# Shaping a nanobody against an EndoU domain

The target, an arthropod EndoU domain-containing protein: MKCLFNEDRQAFKEWLAKTWFTLYSRGFRTKSSSAFEHVFLGELKQNQVSGLHNWLFFNDQEKNNNLNYMGWMRYEDFGKGSLLKLHYTWKNVDKPVGTLFVGTSPELELSLYSICYLARPGEKCNFKLNGKPLFIQSYTFTGPKSQKLIGSIYPGV

The starting binder, a nanobody: DVQLQESGGGSVQAGGSLTLSCTASGLDFSNFAMGWYRQAPGKERELIATITDDRTIYYKDSVQGRFIITRDNTGDNTKSTVTLQMNRLKPEDTAVYYCNTQNDDGAGSTWGQGTRVTVSS

Predicted starting complex, target first:
Amino acid sequence: MKCLFNEDRQAFKEWLAKTWFTLYSRGFRTKSSSAFEHVFLGELKQNQVSGLHNWLFFNDQEKNNNLNYMGWMRYEDFGKGSLLKLHYTWKNVDKPVGTLFVGTSPELELSLYSICYLARPGEKCNFKLNGKPLFIQSYTFTGPKSQKLIGSIYPGV
Amino acid sequence: DVQLQESGGGSVQAGGSLTLSCTASGLDFSNFAMGWYRQAPGKERELIATITDDRTIYYKDSVQGRFIITRDNTGDNTKSTVTLQMNRLKPEDTAVYYCNTQNDDGAGSTWGQGTRVTVSS
């Protein structure tokens, strides 16, 4: 699965753009969400936080007093990055458990998520970093014209 | 459809103990968090404890050391029972207690009907 688009870089770029940035509805407004917005930023609807799996956005929101870190629950160090499970509030709404990679670039996170979604869509994508097991879990969404899109994706242990 | 059934509420004197239970059924609860919220009269609902499928736990500071959350999954993870043992209860713990479940993304949130706890001084 390492090189599904090895000889066609333009097709891969088009797949990335479609998969991560195609707008679709999550039940409130027509075409008001994208996979990137959900995973790398976050969404708030009906007093519930969803997504918000990127540490740089998390840090930005905490610095701007929109997000309050309430306590960490689990930390796993993989050498070249870490995984954090924590409770927080965002815009005064509890997220009981959130998961993030920490110390990783958005490009690395996007690459890991994309590879795992291609290899194991809708399932746990198990692998090891520095000898330690982790997984990436995805959920699929059927978008406009029946195309398969990422509904959400996040790391776990 | 997901079903949550809470039980174990009631009245106790300050210093007493109660155990709440919540059984979730209706899907595969691997990758779901189970949690307890409470709503005191005239207050907003607040998260007091949550436990993940891998048994990672959060407690609100006001209950840490007094409340114990535990979880047991049965039926190939199609049933999940979460228990809240509440010790050294205070009048401030008087509230309706709600069970909630949601996946680690925050989707699929389902609430129980609530169970009332009254702690008299």
């Amino acid at each position: 699965m390492k090189c599904l688009f090895n000889e066609d870089r333009q097709a891969f770029k088009e797949w990335l753009a479609k998969t991560w940035f195609t707008l679709y509805s999550r039940g409130f407004r027509t075409k008001s969400s994208s996979a990137f917005e959900h995973v790398f930023l976050g969404e708030l609807k009906q007093n519930q936080v969803s997504g918000l799996h990127n540490w740089l956005f998390f840090n930005d929101q905490e610095k701007n007093n929109n997000l309050n870190y309430m306590g960490w629950m689990r930390y796993e160090d993989f050498g070249k990055g870490s995984l954090l499970k924590l409770h927080y509030t965002w815009k005064n709404v509890d997220k009981p458990v959130g998961t993030l990679f920490v110390g990783t670039s958005p490009e690395l996170e996007l690459s890991l998520y994309s590879i795992c979604y291609l290899a194991r869509p809708g399932e746990k994508c198990n692998f090891k970093l520095n000898g330690k097991p982790l997984f990436i879990q995805s959920y699929t969404f059927t978008g406009p014209k029946s195309q398969k899109l990422i509904g959400s994706i996040y790391p776990g242990v | 459809d997901v079903q949550l059934q809470e039980s174990g509420g009631g009245s106790v004197q300050a210093g007493g103990s109660l155990t709440l239970s919540c059984t979730a059924s209706g899907l595969d609860f691997s990758n779901f968090a189970m949690g307890w919220y409470r709503q005191a009269p005239g207050k907003e609902r607040e998260l007091i404890a949550t436990i993940t499928d891998d048994r990672t736990i959060y407690y609100k500071d006001s209950v840490q050391g007094r409340f114990i959350i535990t979880r047991d999954n049965t039926g190939d993870n199609t049933k999940s029972t979460v228990t809240l043992q509440m010790n050294r209860l205070k009048p401030e713990d008087t509230a309706v207690y709600y069970c909630n479940t949601q996946n680690d993304d925050g989707a699929g949130s389902t609430w129980g009907q609530g169970t009332r706890v009254t702690v008299s001084s």

The site spans target strands carrying residues such as M73, R74, K85 and Y154, along with helix residue H38 and loop residues including H53, H87 and P96. Numbering runs sequentially along each chain, without an antibody scheme.

All structures and outcomes here are model predictions, not experimental results. Each variant is built on and compared with the baseline, the best design so far.

## 1. Position 105

What follows from changing the binder's D to T at position 105, in CDR3?

The expected effect is neutral, and the baseline stays. D105 hydrogen-bonds to target H38, H53, S152 and G51. T105 gives these up in a shifted pose, meeting target R26, Y139 and F141 instead, which may compensate.

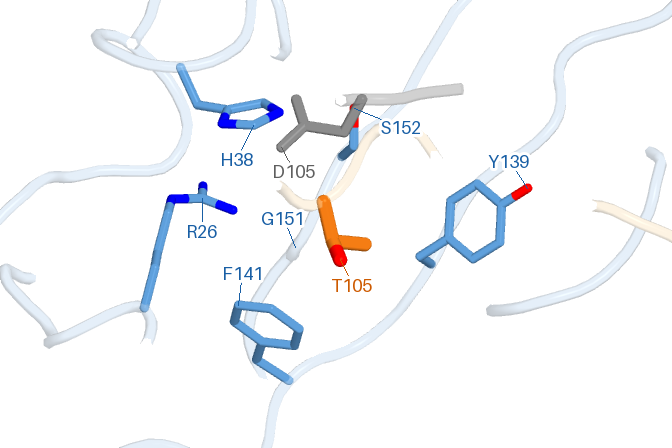
D to T at position 105 near target H38 and Y139, with the old binder overlaid on the new pose, the old side chain gray, the new orange and target residues blue. Dashes in these pictures mark polar contacts in a single prediction; the text counts only contacts that most of the models share.

## 2. Positions 33, 106 and 107

How does the binder fare with A to D at position 33 in CDR1, plus G to N at 106 and A to M at 107 in CDR3?

The combination is expected to hurt. The pose moves, and binder 106 trades its backbone hydrogen bond to target Q48 for packing on R26 and S50. Binder D33 only grazes target V97, M107 finds no lasting partner, and D105 loses target H38. No single change can be blamed.

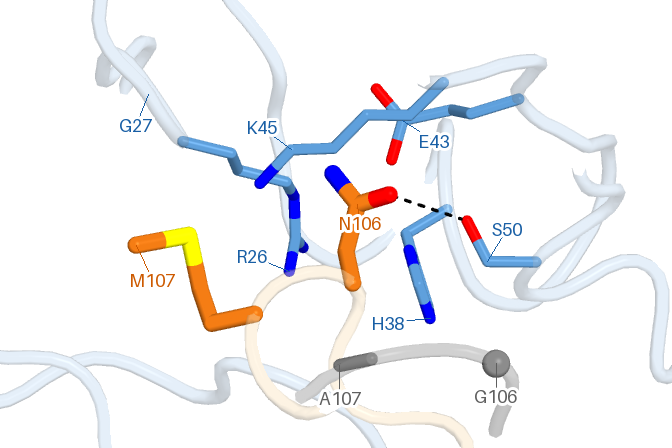
Changes at 106 and 107 near target R26 and S50, with the old binder overlaid on the new pose.

## 3. Positions 31, 104 and 105

What about N to W at position 31 in CDR1, with D to F at 104 and D to L at 105?

These are expected to hurt badly, and no reliable pose emerges. Leucine cannot reproduce binder D105's side-chain hydrogen bonds, but the added aromatic bulk could also matter.

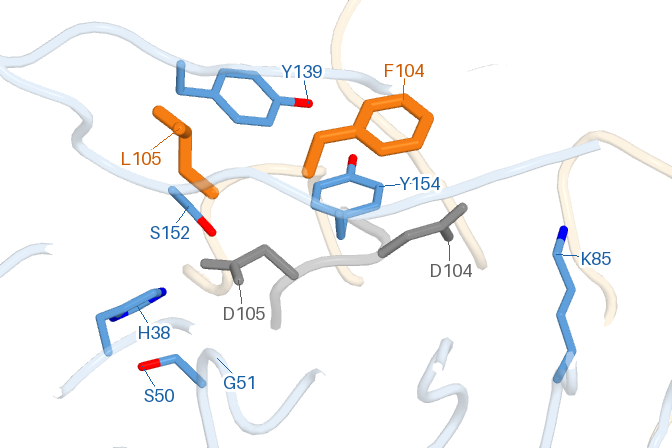
Changes at 104 and 105, overlaid on the earlier pose near target H38 and Y154.

## 4. Position 56

How does T to Q at position 56, in CDR2, compare?

It is expected to help, and becomes the baseline. Both side chains rest on target M73. The gain may lie elsewhere: binder N31 now packs on target F135, and binder D104 forms a backbone hydrogen bond with target K95.

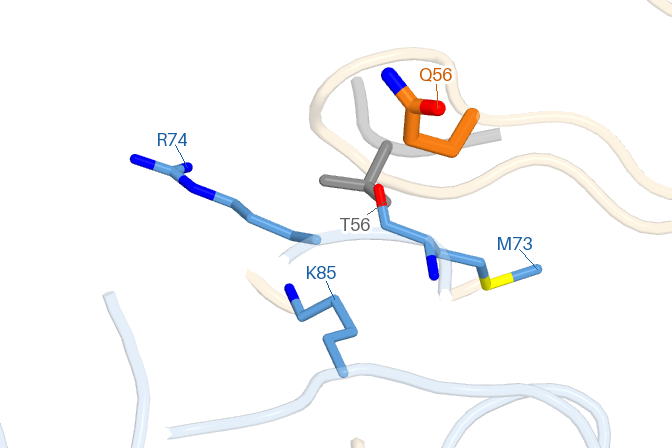
T to Q at position 56 beside target M73, R74 and K85.

## 5. Position 54

What does D to E at position 54, in CDR2, do?

This change is expected to help and is carried forward. The longer acid switches its salt bridge from target R74 to K85. Binder Q56 also hydrogen-bonds to K85, and binder N31 trades target F135 for Q137, so the benefit may not be local.

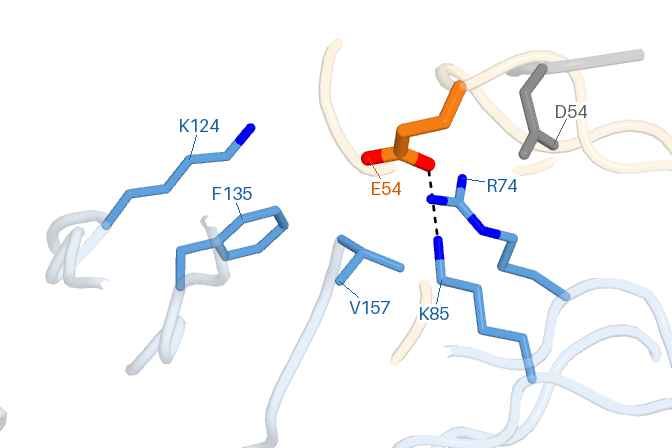
D to E at position 54 near target R74 and K85.

## 6. Positions 56, 104 and 107

What comes of Q to S at position 56, D to Y at 104 and A to L at 107?

Together they are expected to help, giving a new baseline. Binder Y104 extends packing from target Y154 to V97 and T99, and L107, unlike the alanine, settles against target S50. Binder S56 keeps only target M73, releasing R74, K85 and V157, while binder D53 gains a salt bridge with K85. Broader packing plausibly contributes, though no change is isolated.

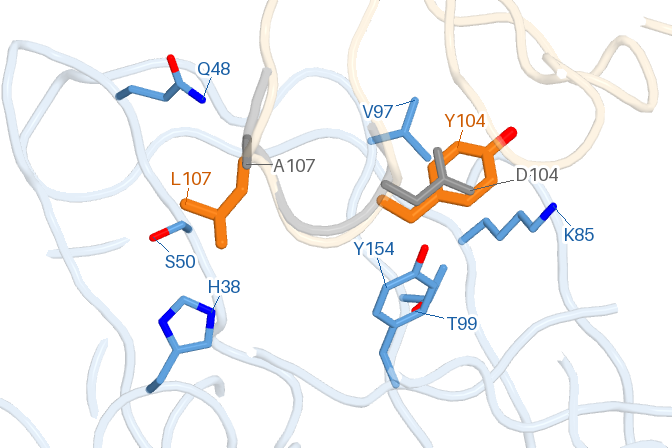
Changes at 104 and 107 among target S50, V97, T99 and Y154.

## 7. Position 54

What happens with E to Y at position 54?

It is expected to hurt considerably. In this baseline, binder E54 forms salt bridges with target R74 and K85. Tyrosine merely lies against them, and binder D53 loses its bridge too. This basic patch appears to need negative charge.

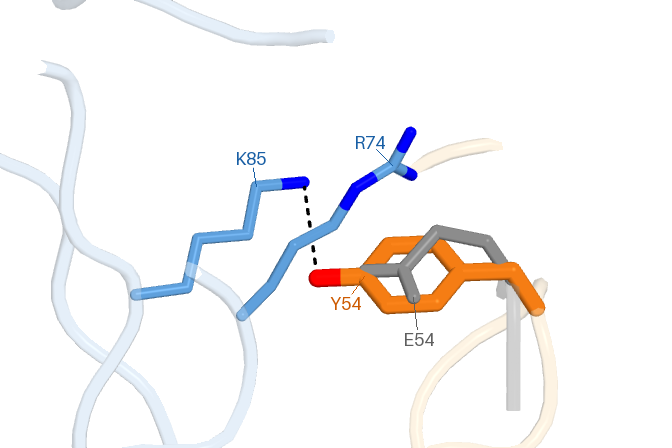
E to Y at position 54 beside target R74 and K85.

## 8. Positions 30, 56 and 106

How do S to R at position 30 in CDR1, S to R at 56 and G to I at 106 perform together?

The set is expected to hurt a great deal. Binder R30 brings positive charge close to target K124, and I106 exchanges the bond to target Q48 for packing on Y139. Binder R56 reaches the backbone of target M70, but the pose shifts and binder Y104 leaves target V97. Charge repulsion and lost glycine flexibility are both possible causes.

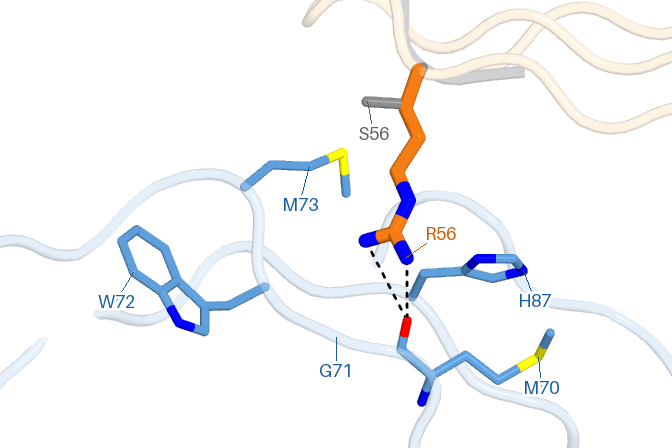
S to R at position 56 near target M70 and M73, with the old binder overlaid on the new pose.

## 9. Position 56

What is the effect of S to W at position 56?

Tryptophan is expected to hurt. It adds target H87 to the M73 contact, but binder L47 loses H87, T52 loses target V97, and D53 loses target K85. The large ring seems to unsettle its neighbors.

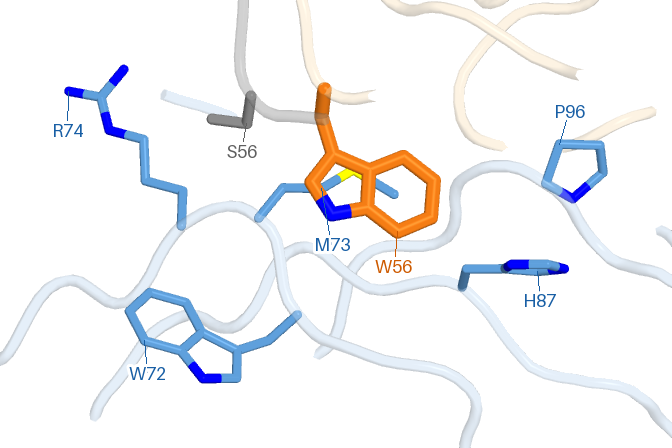
S to W at position 56 near target M73 and H87.

## 10. Position 58

Where does Y to N at position 58, in CDR2, lead?

This variant is expected to hurt severely. Asparagine still touches target M73 and H87, even adding a hydrogen bond to H87, while binder E54 stops packing on target R74. The broad tyrosine ring probably covers this surface better than a small amide.

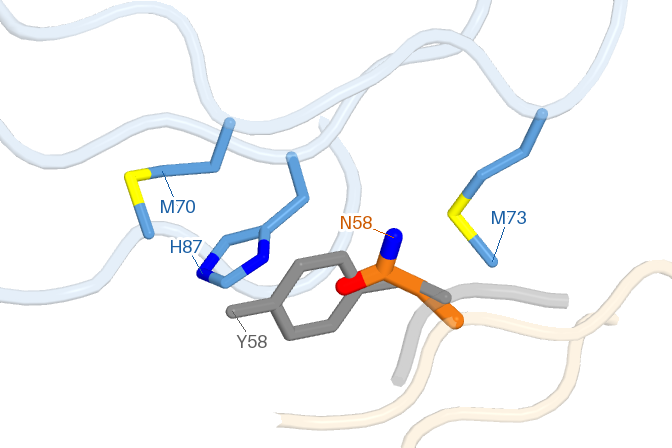
Y to N at position 58 beside target M73 and H87.

## 11. Position 107

What results from L to F at position 107?

Little difference is expected, so leucine stays. Phenylalanine packs on target R26 instead of S50, apparently an even trade.

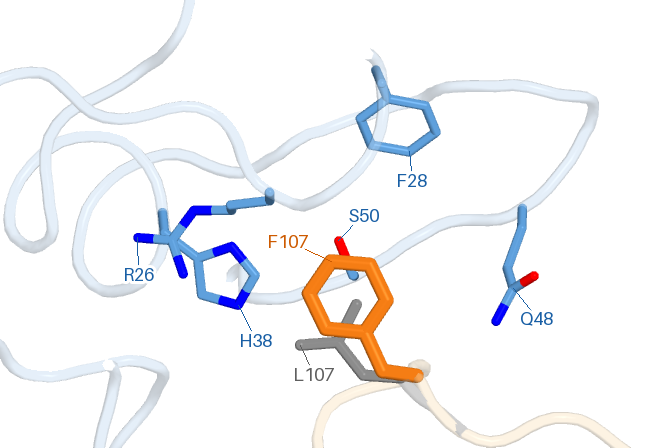
L to F at position 107 near target R26 and S50.

## 12. Positions 57, 58 and 105

What about I to W at position 57 in CDR2, Y to Q at 58 and D to Y at 105?

The trio is expected to hurt greatly, and the binder cannot be placed with confidence. Binder I57 had only brushed target M73, so losing Y58's ring or D105's polar network seems the likelier cause, though the effects cannot be separated.

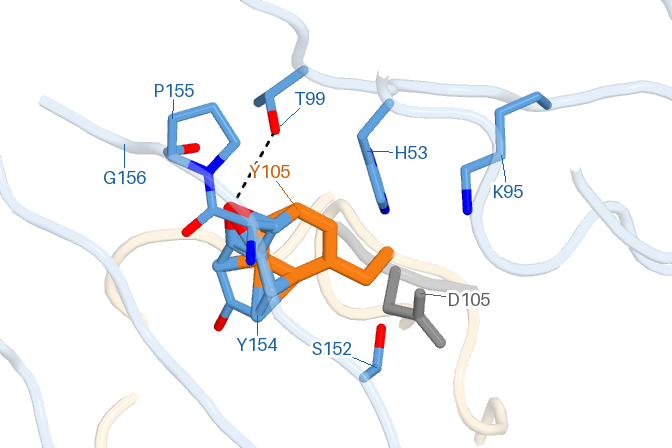
D to Y at position 105 near target H53, S152 and Y154.

## 13. Position 31

How does N to A at position 31 turn out?

It is expected neither to help nor to hurt, and is not kept. Packing on target F135 gives way to a faint touch on Y154, suggesting that the F135 contact is dispensable.

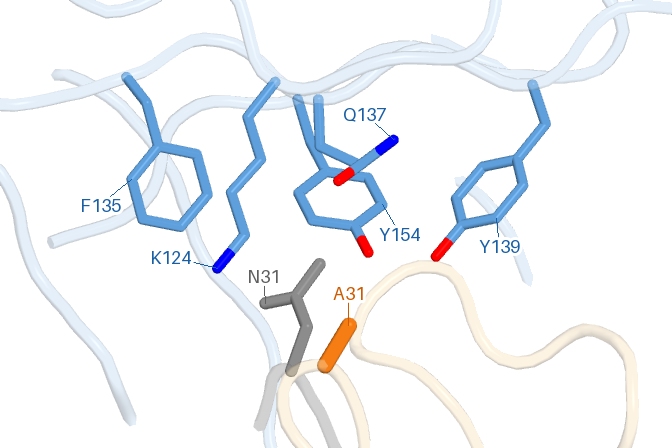
N to A at position 31 near target F135 and Y154.

## 14. Position 105

What does D to S at position 105 bring?

Serine is expected to hurt. It retains hydrogen bonds to target H38, H53 and S152, but loses packing on H38 and S152, the side-chain bond to G51 and the backbone bond to K95. Aspartate seems to fill this pocket more fully; threonine broke even only in a different pose.

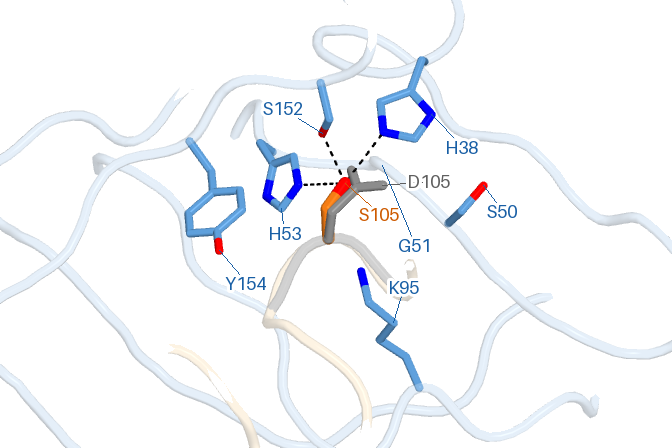
D to S at position 105 among target H38, G51, H53 and S152.

## 15. Position 57

How does I to L at position 57 fare?

No real change is expected, and isoleucine remains. Either side chain only skims target M73, which probably explains the indifference.

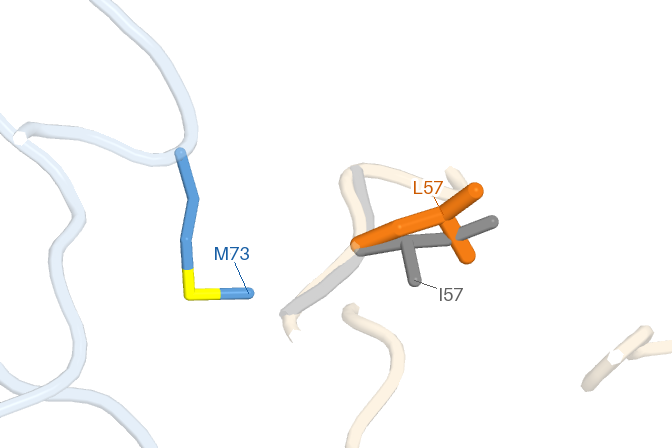
I to L at position 57 near target M73.

## 16. Position 54

What happens on changing E back to D at position 54?

The expected effect is negligible, so glutamate stays. Aspartate now also forms salt bridges with target R74 and K85. Glutamate's earlier advantage thus seems to depend on its surroundings, with charge mattering more than length.

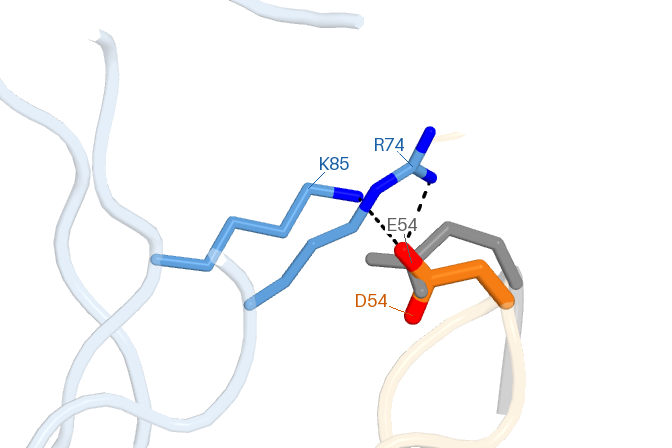
E to D at position 54 beside target R74 and K85.

## What this target wants

The best design is variant 6, carrying E54, S56, Y104 and L107. It is predicted to be far better than the start, with a confidently modelled interface.

Its sequence: DVQLQESGGGSVQAGGSLTLSCTASGLDFSNFAMGWYRQAPGKERELIATITDERSIYYKDSVQGRFIITRDNTGDNTKSTVTLQMNRLKPEDTAVYYCNTQNYDGLGSTWGQGTRVTVSS

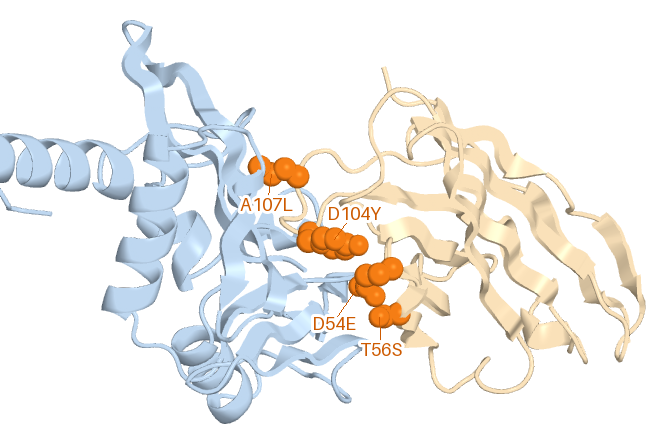
The final complex, with the target pale blue, the binder pale orange and side chains differing from the start as orange spheres.

In CDR2, the predictions favor an acid at binder 54, alongside D53, facing target R74 and K85. They also favor tyrosine at 58 over target M73 and H87, with a modest polar residue at 56.

In CDR3, they favor aspartate at 105 in the polar pocket of target H38, G51, H53 and S152. Binder Y104 against target V97, T99 and Y154, G106 at target Q48, and leucine or phenylalanine at 107 also fit, though Y104 and G106 are never tested alone. Binder L47, T50 and Q102 pack around target P96 but are never varied, while positions 31 and 57 tolerate the changes tried singly.

The predictions argue against removing the charge at binder 54, placing tryptophan at 56, shrinking Y58 or reducing D105 to serine. Less certainly, they discourage bulky residues at 105 or 106 and positive charge near target K124.